Biochemist: The target is bacterial uL18, a protein of the large ribosomal subunit. The binder is a 76-residue minibinder.

Target: MARLTAYERRKFRVRNRIKRTGRLRLSVFRSLKHIYAQIIDDEKGVTLVSASSLALKLKGNKTEVARQVGRALAEKALALGIKQVAFDRGPYKYHGRVKALAEGAREGGLEF

Starting binder: SPPSEDPPEEQRKEIRQILEGLIYYARKGYSKSVLKHMAEFLKPYDREIVEEVIEEFRKRGRISRLVAEVLEEVLQ

In silico complex, binder last:
Amino acid sequence: MARLTAYERRKFRVRNRIKRTGRLRLSVFRSLKHIYAQIIDDEKGVTLVSASSLALKLKGNKTEVARQVGRALAEKALALGIKQVAFDRGPYKYHGRVKALAEGAREGGLEF
Amino acid sequence: SPPSEDPPEEQRKEIRQILEGLIYYARKGYSKSVLKHMAEFLKPYDREIVEEVIEEFRKRGRISRLVAEVLEEVLQ
């Protein structure tokens, strides 16, 4: 049983190291006309990818625009190998444009 | 069309909300690097209007030292 014990110790060390590096954070910010999203590495304190309705020049139904921003963010994230994030809705309630962005990000392959 | 061509009051409303977000995330402890990335959202707007709104916030005591540094470094 020593082999199983060593395997278990190694497995715990790896899991603990992942916990210490923290999670990547999907942070949302919005204005009356636009919605912005970033994926932040909390450990390094840097933005890894971002997308916004302003940069994408998206117009039209604000909820559908927000969904498109979420999908665009996810596409950029997956290109860098980012799949798992923590969703940070900021000071906003989880509905409307903020919810639509989250749904678009999930549709695009992000897990949270 | 670029946001700097929008009517001035529409620009002010957007800029105020960007500043509110920046202030919120600064209070949450987001790094200066991330806050600078957020302040870049102000660049497409008319610089005079951006500066006017920042001064409104400063007069009300809404601009911390960190936020002031971020805005200065991004907007130069």

What is the site like?

Structural biologist: It is a face of beta strands bearing target Phe29, Tyr36 and Ile40, bordered by loops carrying Lys33 and Pro91. The binder mainly uses its first two helices. All structures and binding effects here are computed predictions, not experimental measurements. Mutations are always in the binder, and their contact partners are in the target.

Biochemist: The first design combines p.Ser4Lys, p.Gln17Asp, p.Tyr25Gln and p.Ser33Ala. In helix 1, Gln17 touches target Ser31 and Leu32, while Tyr25 hydrogen-bonds to Ser27 and the Val28 backbone. Ser33 grazes Gly45 and Val46; Ser4 has no stable partner. Is affinity expected to increase?

Structural biologist: Yes, an increase is expected, making this the current lead. Asp17 keeps a hydrogen bond to the target's Leu32 backbone, Gln25 and Ala33 only brush the target, and Lys4 stays free. Contacts mostly thin out, so they don't explain the gain.

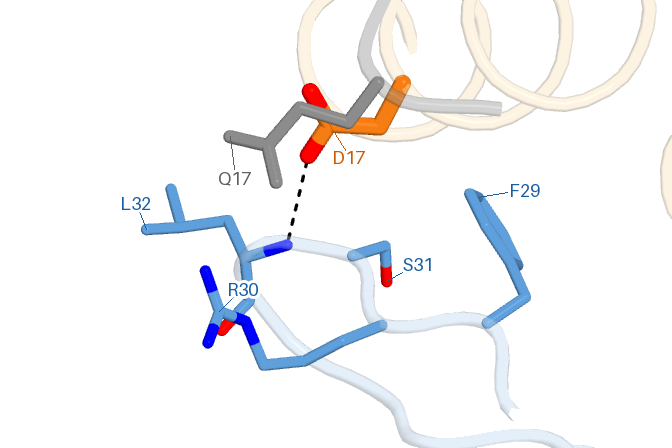
The p.Gln17Asp site, with the old side chain gray, the new one orange, and target Phe29, Arg30, Ser31 and Leu32 blue. Dashes in these pictures mark polar contacts in a single prediction; the text goes by what most predictions agree on, which may be fewer bonds.

Biochemist: In helix 2, Lys32 has no steady partner, while His37 rests on target Thr47 and hydrogen-bonds to Ser50. Does p.Lys32Glu with p.His37Glu at least match the current lead?

Structural biologist: No, it is predicted to fall far short. Glu37 keeps Thr47 but loses Serine 50's hydrogen bond. That loss or the added negative charge may hurt in this setting.

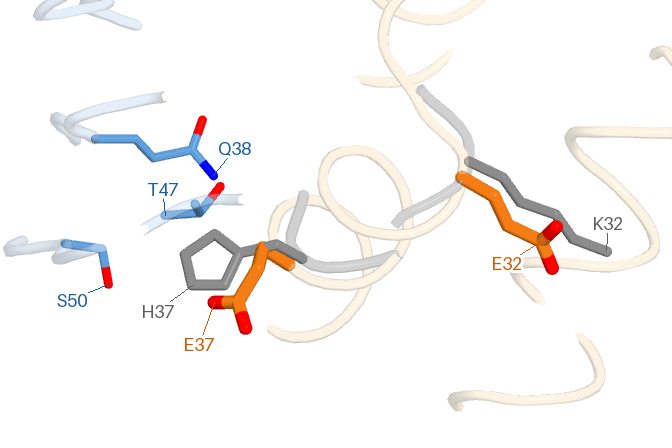
Mutations p.His37Glu and p.Lys32Glu, with target Gln38, Thr47 and Ser50.

Biochemist: Glu10 forms a salt bridge with target Lys33, and Asp17 bonds to the Leu32 backbone. Do p.Glu10Ile and p.Asp17Pro improve binding?

Structural biologist: No, predicted binding declines sharply. Both interactions disappear, and proline may also distort helix 1.

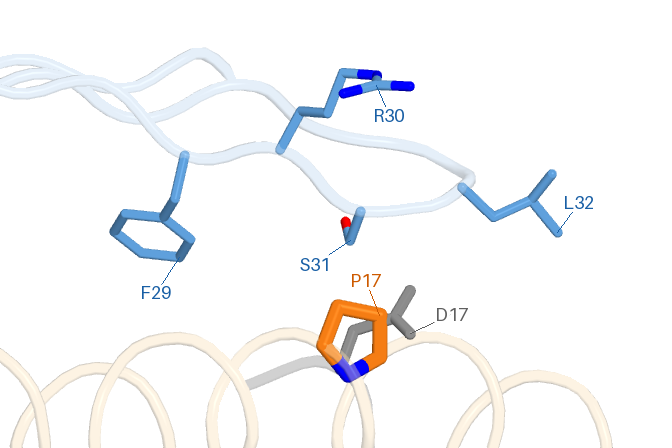
Mutation p.Asp17Pro, with target Ser31 and Leu32.

Biochemist: Next are p.Ser1Asp, p.Lys13Tyr, p.Glu14Lys and p.Val34Trp. Ser1 and Lys13 graze the target, Glu14 hydrogen-bonds to Ser31 and the Lys33 backbone, and Val34 nestles against Ile40 and Val46. How does predicted affinity change?

Structural biologist: It falls steeply. The binder docks differently, with Tyr13 and Lys14 on target Leu54, and Trp34 on Gly90 and Pro91. The charge reversal or added bulk probably spoils the original fit.

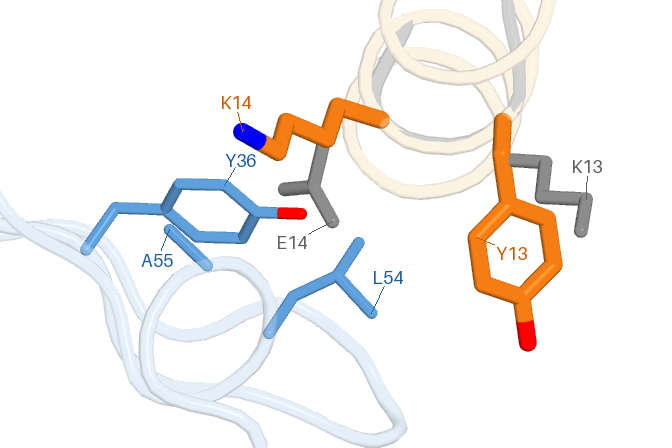
Mutations p.Glu14Lys and p.Lys13Tyr overlaid, with target Tyr36, Leu54 and Ala55.

Biochemist: Arg47, in helix 3, makes no lasting target contact. Is the effect of p.Arg47Lys positive, negative or null?

Structural biologist: About null, by prediction, so the current lead stays. Lysine keeps the charge and likewise sits outside the interface.

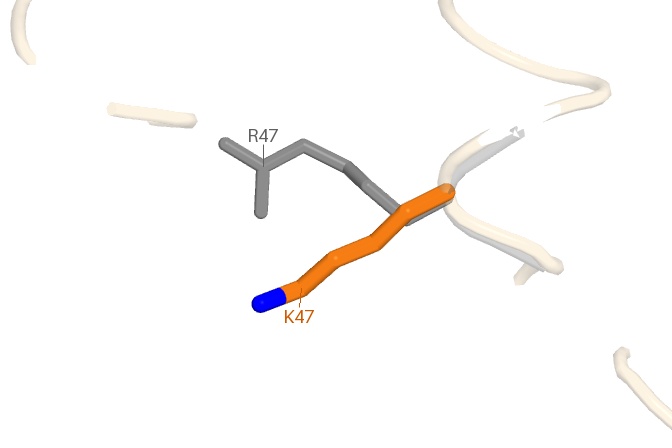
Mutation p.Arg47Lys, with no target residue near enough to draw.

Biochemist: Gln25 only brushes target Gln38. Is p.Gln25Ser a gain or a loss?

Structural biologist: Seemingly a loss in predicted binding. Ser25 has no stable contact, which suggests it is too short to reach the strands.

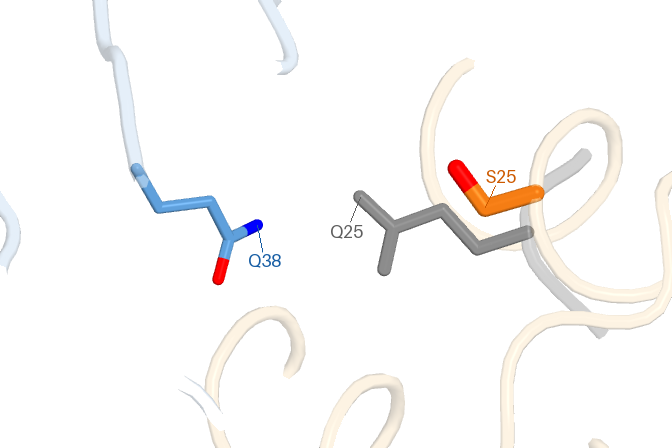
Mutation p.Gln25Ser, with target Gln38.

Biochemist: Now p.Lys32Glu and p.His37Glu return, joined by p.Pro3Ala and p.Phe41Leu. Pro3 lies against target Leu54, and Phe41, in helix 2, against Tyr36. Should affinity increase?

Structural biologist: No, little change is expected, and none is kept. Ala3 and Glu37 make only glancing contacts, but Leu41 reaches both Phe29 and Tyr36. Together, the added mutations offset the glutamates, perhaps through better packing at position 41.

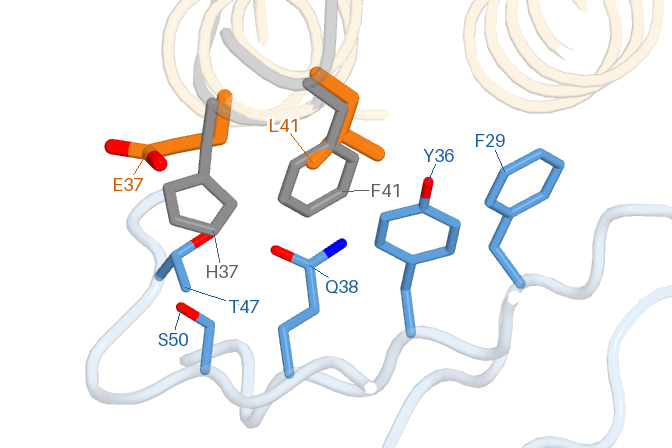
Mutations p.His37Glu and p.Phe41Leu, with target Phe29, Tyr36, Thr47 and Ser50.

Biochemist: Tyr30, in the loop after helix 1, hydrogen-bonds to target Arg25 and Ser27 and leans on Ile40. I need something as good as the current lead. Does p.Tyr30Thr clear that bar?

Structural biologist: Yes, it is predicted to roughly match it, without replacing it. Thr30 keeps the Arg25 bond, and binder Gln25 now bonds to Arg25 and Ser27, possibly compensating for the missing ring.

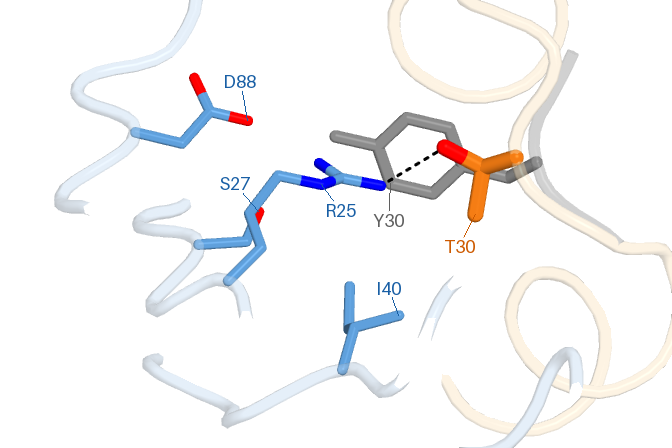
Mutation p.Tyr30Thr, with target Arg25, Ser27, Ile40 and Asp88.

Biochemist: Phe41 touches target Tyr36, while Val67, in helix 4, has no steady partner. Do p.Phe41Met and p.Val67Ile improve binding?

Structural biologist: Yes, modelled binding improves, and this becomes the current lead. Met41 contacts both Phe29 and Tyr36, and its flexible chain may fit those rings better. Ile67 stays off the target, though it could contribute indirectly.

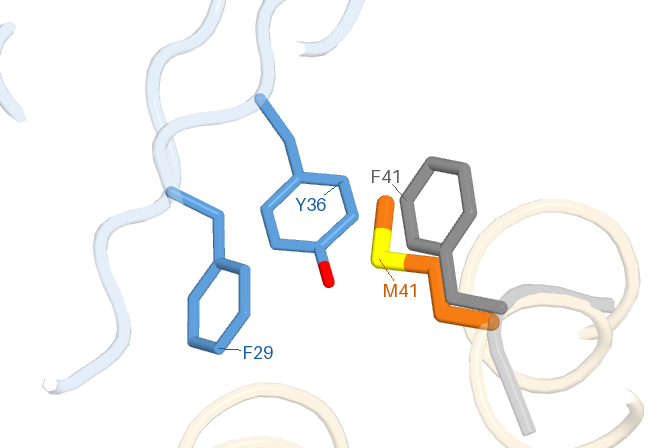
Mutation p.Phe41Met, with target Phe29 and Tyr36.

Biochemist: Gln25 still grazes target Gln38, and Leu66, in helix 4, lies outside the interface. What happens to predicted affinity with p.Gln25Trp and p.Leu66Ile?

Structural biologist: It falls a long way. Trp25 lies on target Ser27, Asp88 and Gly90, Ile66 has no partner, and binder Met38 loses Phe29. Packing may be disturbed, but this pair alone cannot show which mutation is responsible.

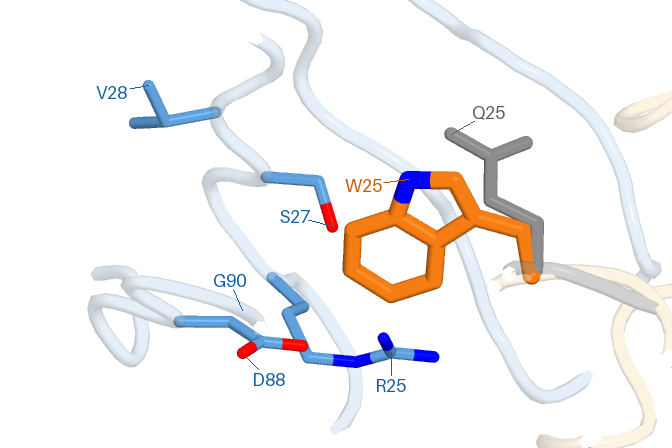
Mutation p.Gln25Trp overlaid, with target Ser27, Asp88 and Gly90.

Biochemist: Ile18, in helix 1, sits against target Phe29. Is p.Ile18Arg positive, negative or null?

Structural biologist: Strongly negative in the prediction, with no reliable placement of the binder. A long, charged side chain probably suits this hydrophobic spot poorly.

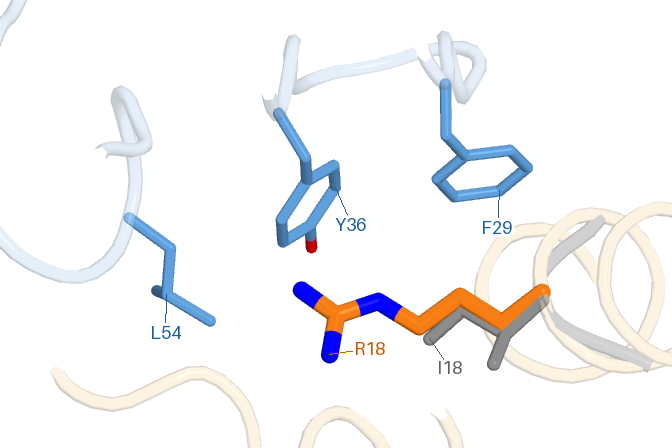
Mutation p.Ile18Arg overlaid, with target Phe29, Tyr36 and Leu54.

Biochemist: Take p.Lys13Arg, p.Glu14Asp, p.Ile18Val and p.Tyr24Asn, all in helix 1. Lys13 grazes target Leu32, Glu14 bonds to the Ser31 loop, Ile18 meets Phe29, and Tyr24 covers Gly90 and Pro91. Gain or loss?

Structural biologist: Seemingly a large predicted loss. The docking is too uncertain to read contacts, though shortening the side chains at 14, 18 and 24 could leave their partners out of reach.

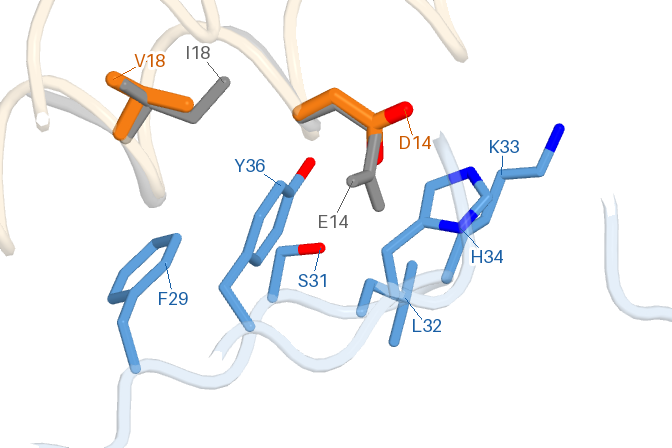
Mutations p.Glu14Asp and p.Ile18Val overlaid, with target Phe29, Ser31, Leu32 and Lys33.

Biochemist: With Glu14 on that same loop and Tyr24 on target Pro91, are p.Glu14Trp and p.Tyr24Trp expected to raise affinity?

Structural biologist: No, a large decrease is expected, and no dependable binding mode emerges. Tryptophan cannot accept hydrogen bonds as glutamate does, and either bulky ring might crowd its loop.

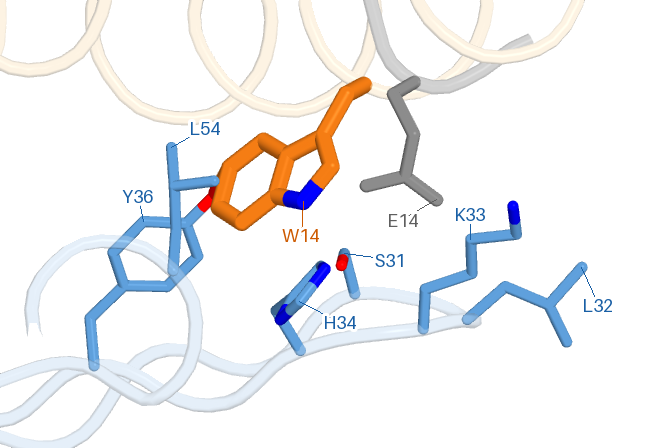
Mutation p.Glu14Trp, with target Ser31, Leu32 and Lys33.

Biochemist: Asp6 pairs with target Lys33, Tyr24 covers Pro91, and Met38 and Met41 share Phe29. Does a design with p.Asp6Leu, p.Tyr24Phe, p.Met38Tyr and p.Met41Phe at least equal the current lead?

Structural biologist: No, its predicted binding falls far short, and its position is uncertain. It gives up a salt bridge, and rigid rings may fit poorly where the methionines were.

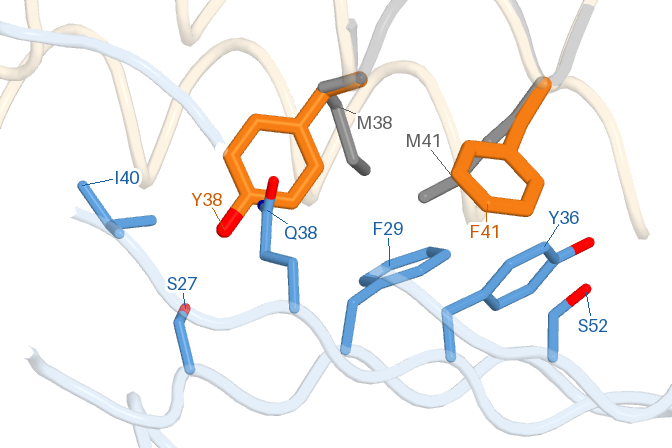
Mutations p.Met41Phe and p.Met38Tyr overlaid, with target Phe29, Tyr36 and Gln38.

Biochemist: Consider p.Asp17Thr, p.Tyr24Gln, p.Tyr30Ser and p.Val34Asn. Asp17 and Tyr24 hold target loops, Tyr30 bonds to Arg25, Ser27 and Asp88, and Val34 meets Ile40 and Val46. Is binding improved?

Structural biologist: No, computed binding declines greatly, leaving no trustworthy contacts. Replacing two rings and a valine with polar groups probably removes too much packing.

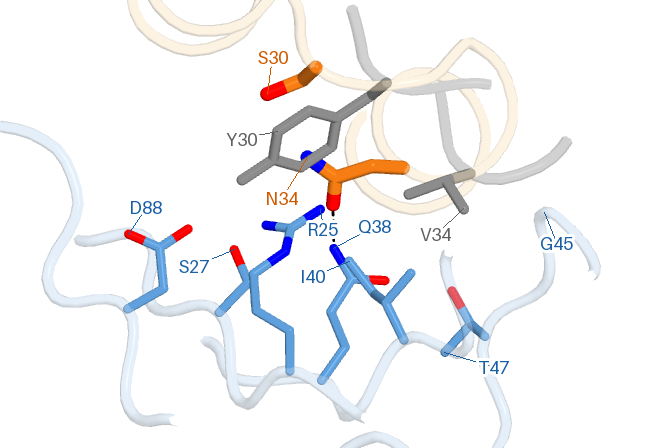
Mutations p.Val34Asn and p.Tyr30Ser, with target Arg25, Ser27, Ile40 and Asp88.

Biochemist: Val34 rests on target Ile40 and Val46, and His37 engages Thr47 and Ser50. Describe the predicted affinity after p.Val34Ser and p.His37Gln.

Structural biologist: It drops sharply. Ser34 merely skims Gln38 and Ile40, while Gln37 keeps Thr47 without the Ser50 bond. Both losses plausibly loosen helix 2's hold.

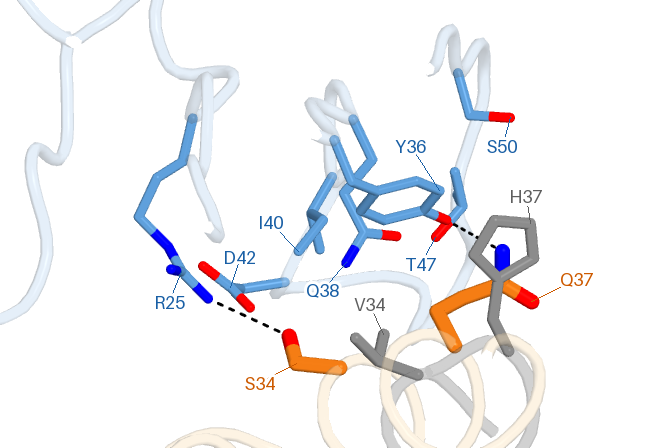
Mutations p.Val34Ser and p.His37Gln, with target Gln38, Ile40, Thr47 and Ser50.

Biochemist: Ile18 and Met41 both touch target Phe29, and Met41 also meets Tyr36. Is p.Ile18Lys with p.Met41Ala positive, negative or null?

Structural biologist: Very negative, as modelled, with no convincing docked arrangement. A charge and a much shorter side chain likely leave those rings poorly covered.

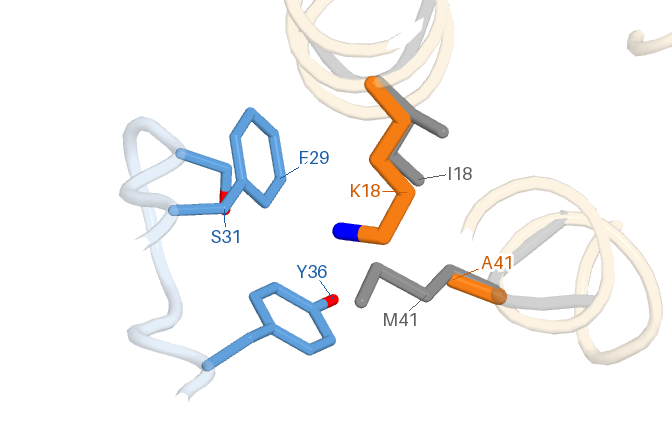
Mutations p.Met41Ala and p.Ile18Lys overlaid, with target Phe29, Ser31 and Tyr36.

Biochemist: What about p.Gln25Trp alone, replacing that light touch on target Gln38? Gain or loss?

Structural biologist: Seemingly a gain in predicted binding, and it becomes the current lead. Trp25 hydrogen-bonds to target Ser27 and spreads across Val28, Phe29, Tyr36 and Gln38. The binder shifts: its Asp17 gains a bond to Ser31, its Glu14 moves onto Leu54, and its Asp6 and Glu10 lose their salt bridges to Lys33. The broad ring contact apparently outweighs those losses.

The earlier tryptophan design differs only by p.Leu66Ile, which implicates that mutation in its fall, perhaps through the binder's internal packing.

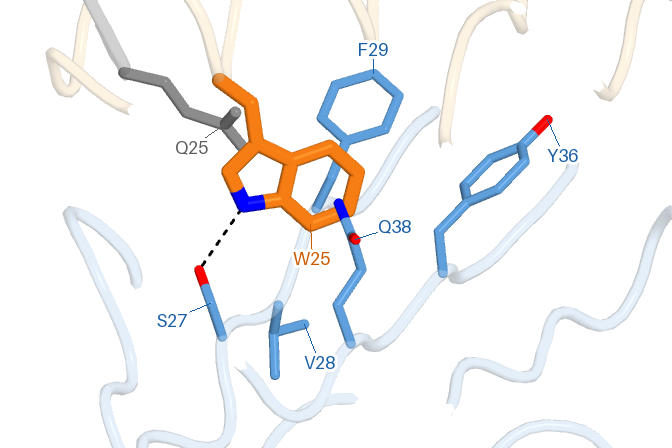
Mutation p.Gln25Trp, with target Ser27, Val28, Phe29, Tyr36 and Gln38.

Biochemist: Now Glu14 touches target Leu54, Gly21 grazes Phe29, Val34 meets Ile40 and Val46, and Met41 meets Tyr36. Should p.Glu14Val, p.Gly21Phe, p.Val34Trp and p.Met41Phe increase affinity?

Structural biologist: No, a large decrease is expected, and the binder cannot be placed with confidence. Three new rings may overfill the interface.

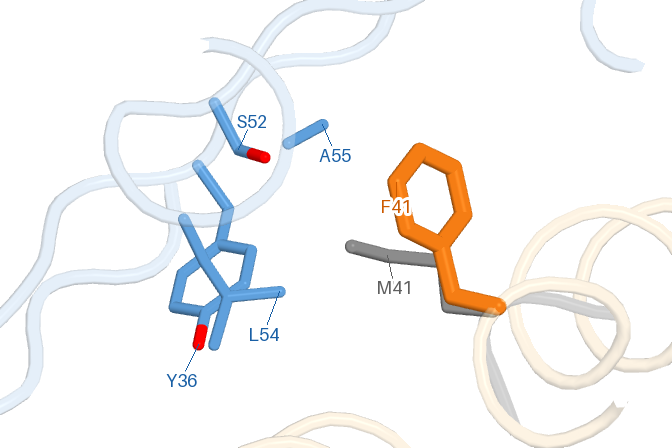
Mutation p.Met41Phe overlaid, with target Tyr36, Ser52, Leu54 and Ala55.

Biochemist: Which design is best overall?

Structural biologist: The one made by adding p.Gln25Trp alone. Relative to the start, it carries p.Ser4Lys, p.Gln17Asp, p.Tyr25Trp, p.Ser33Ala, p.Phe41Met and p.Val67Ile. It is predicted to bind far better, with a confidently modelled interface.

Final binder: SPPKEDPPEEQRKEIRDILEGLIYWARKGYSKAVLKHMAEMLKPYDREIVEEVIEEFRKRGRISRLIAEVLEEVLQ

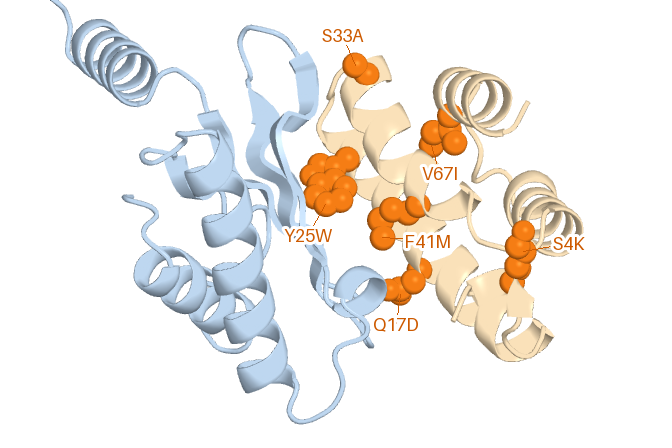
The final complex, with the target pale blue, the binder pale orange and side chains that differ from the start as orange spheres.

Biochemist: So what does this target want from a binder?

Structural biologist: The predictions favor hydrophobic cover over the strands, edged with hydrogen bonds. The clearest single-mutation evidence supports tryptophan at binder position 25, reaching target Ser27, Phe29 and Tyr36, and isoleucine over arginine at 18. Combined mutations suggest flexible, nonpolar side chains at 38 and 41 against Tyr36, and a compact valine at 34 against Ile40 and Val46.

Around the rim, the best model places binder Asp17 on Ser31 and Tyr36, Tyr24 on Val28 and Pro91, Lys28 on Asp88, and His37 on Ser50. Position 30 tolerates threonine in an earlier lead.

The predictions disfavor serine at 25 and positive charge at 18. Less certainly, since these come in combinations, they disfavor proline in helix 1, polar or bulky residues at 34, and replacing Glu14 or Tyr24. They also favor keeping binder Leu66 alongside Trp25, even though it makes no steady contact with the target.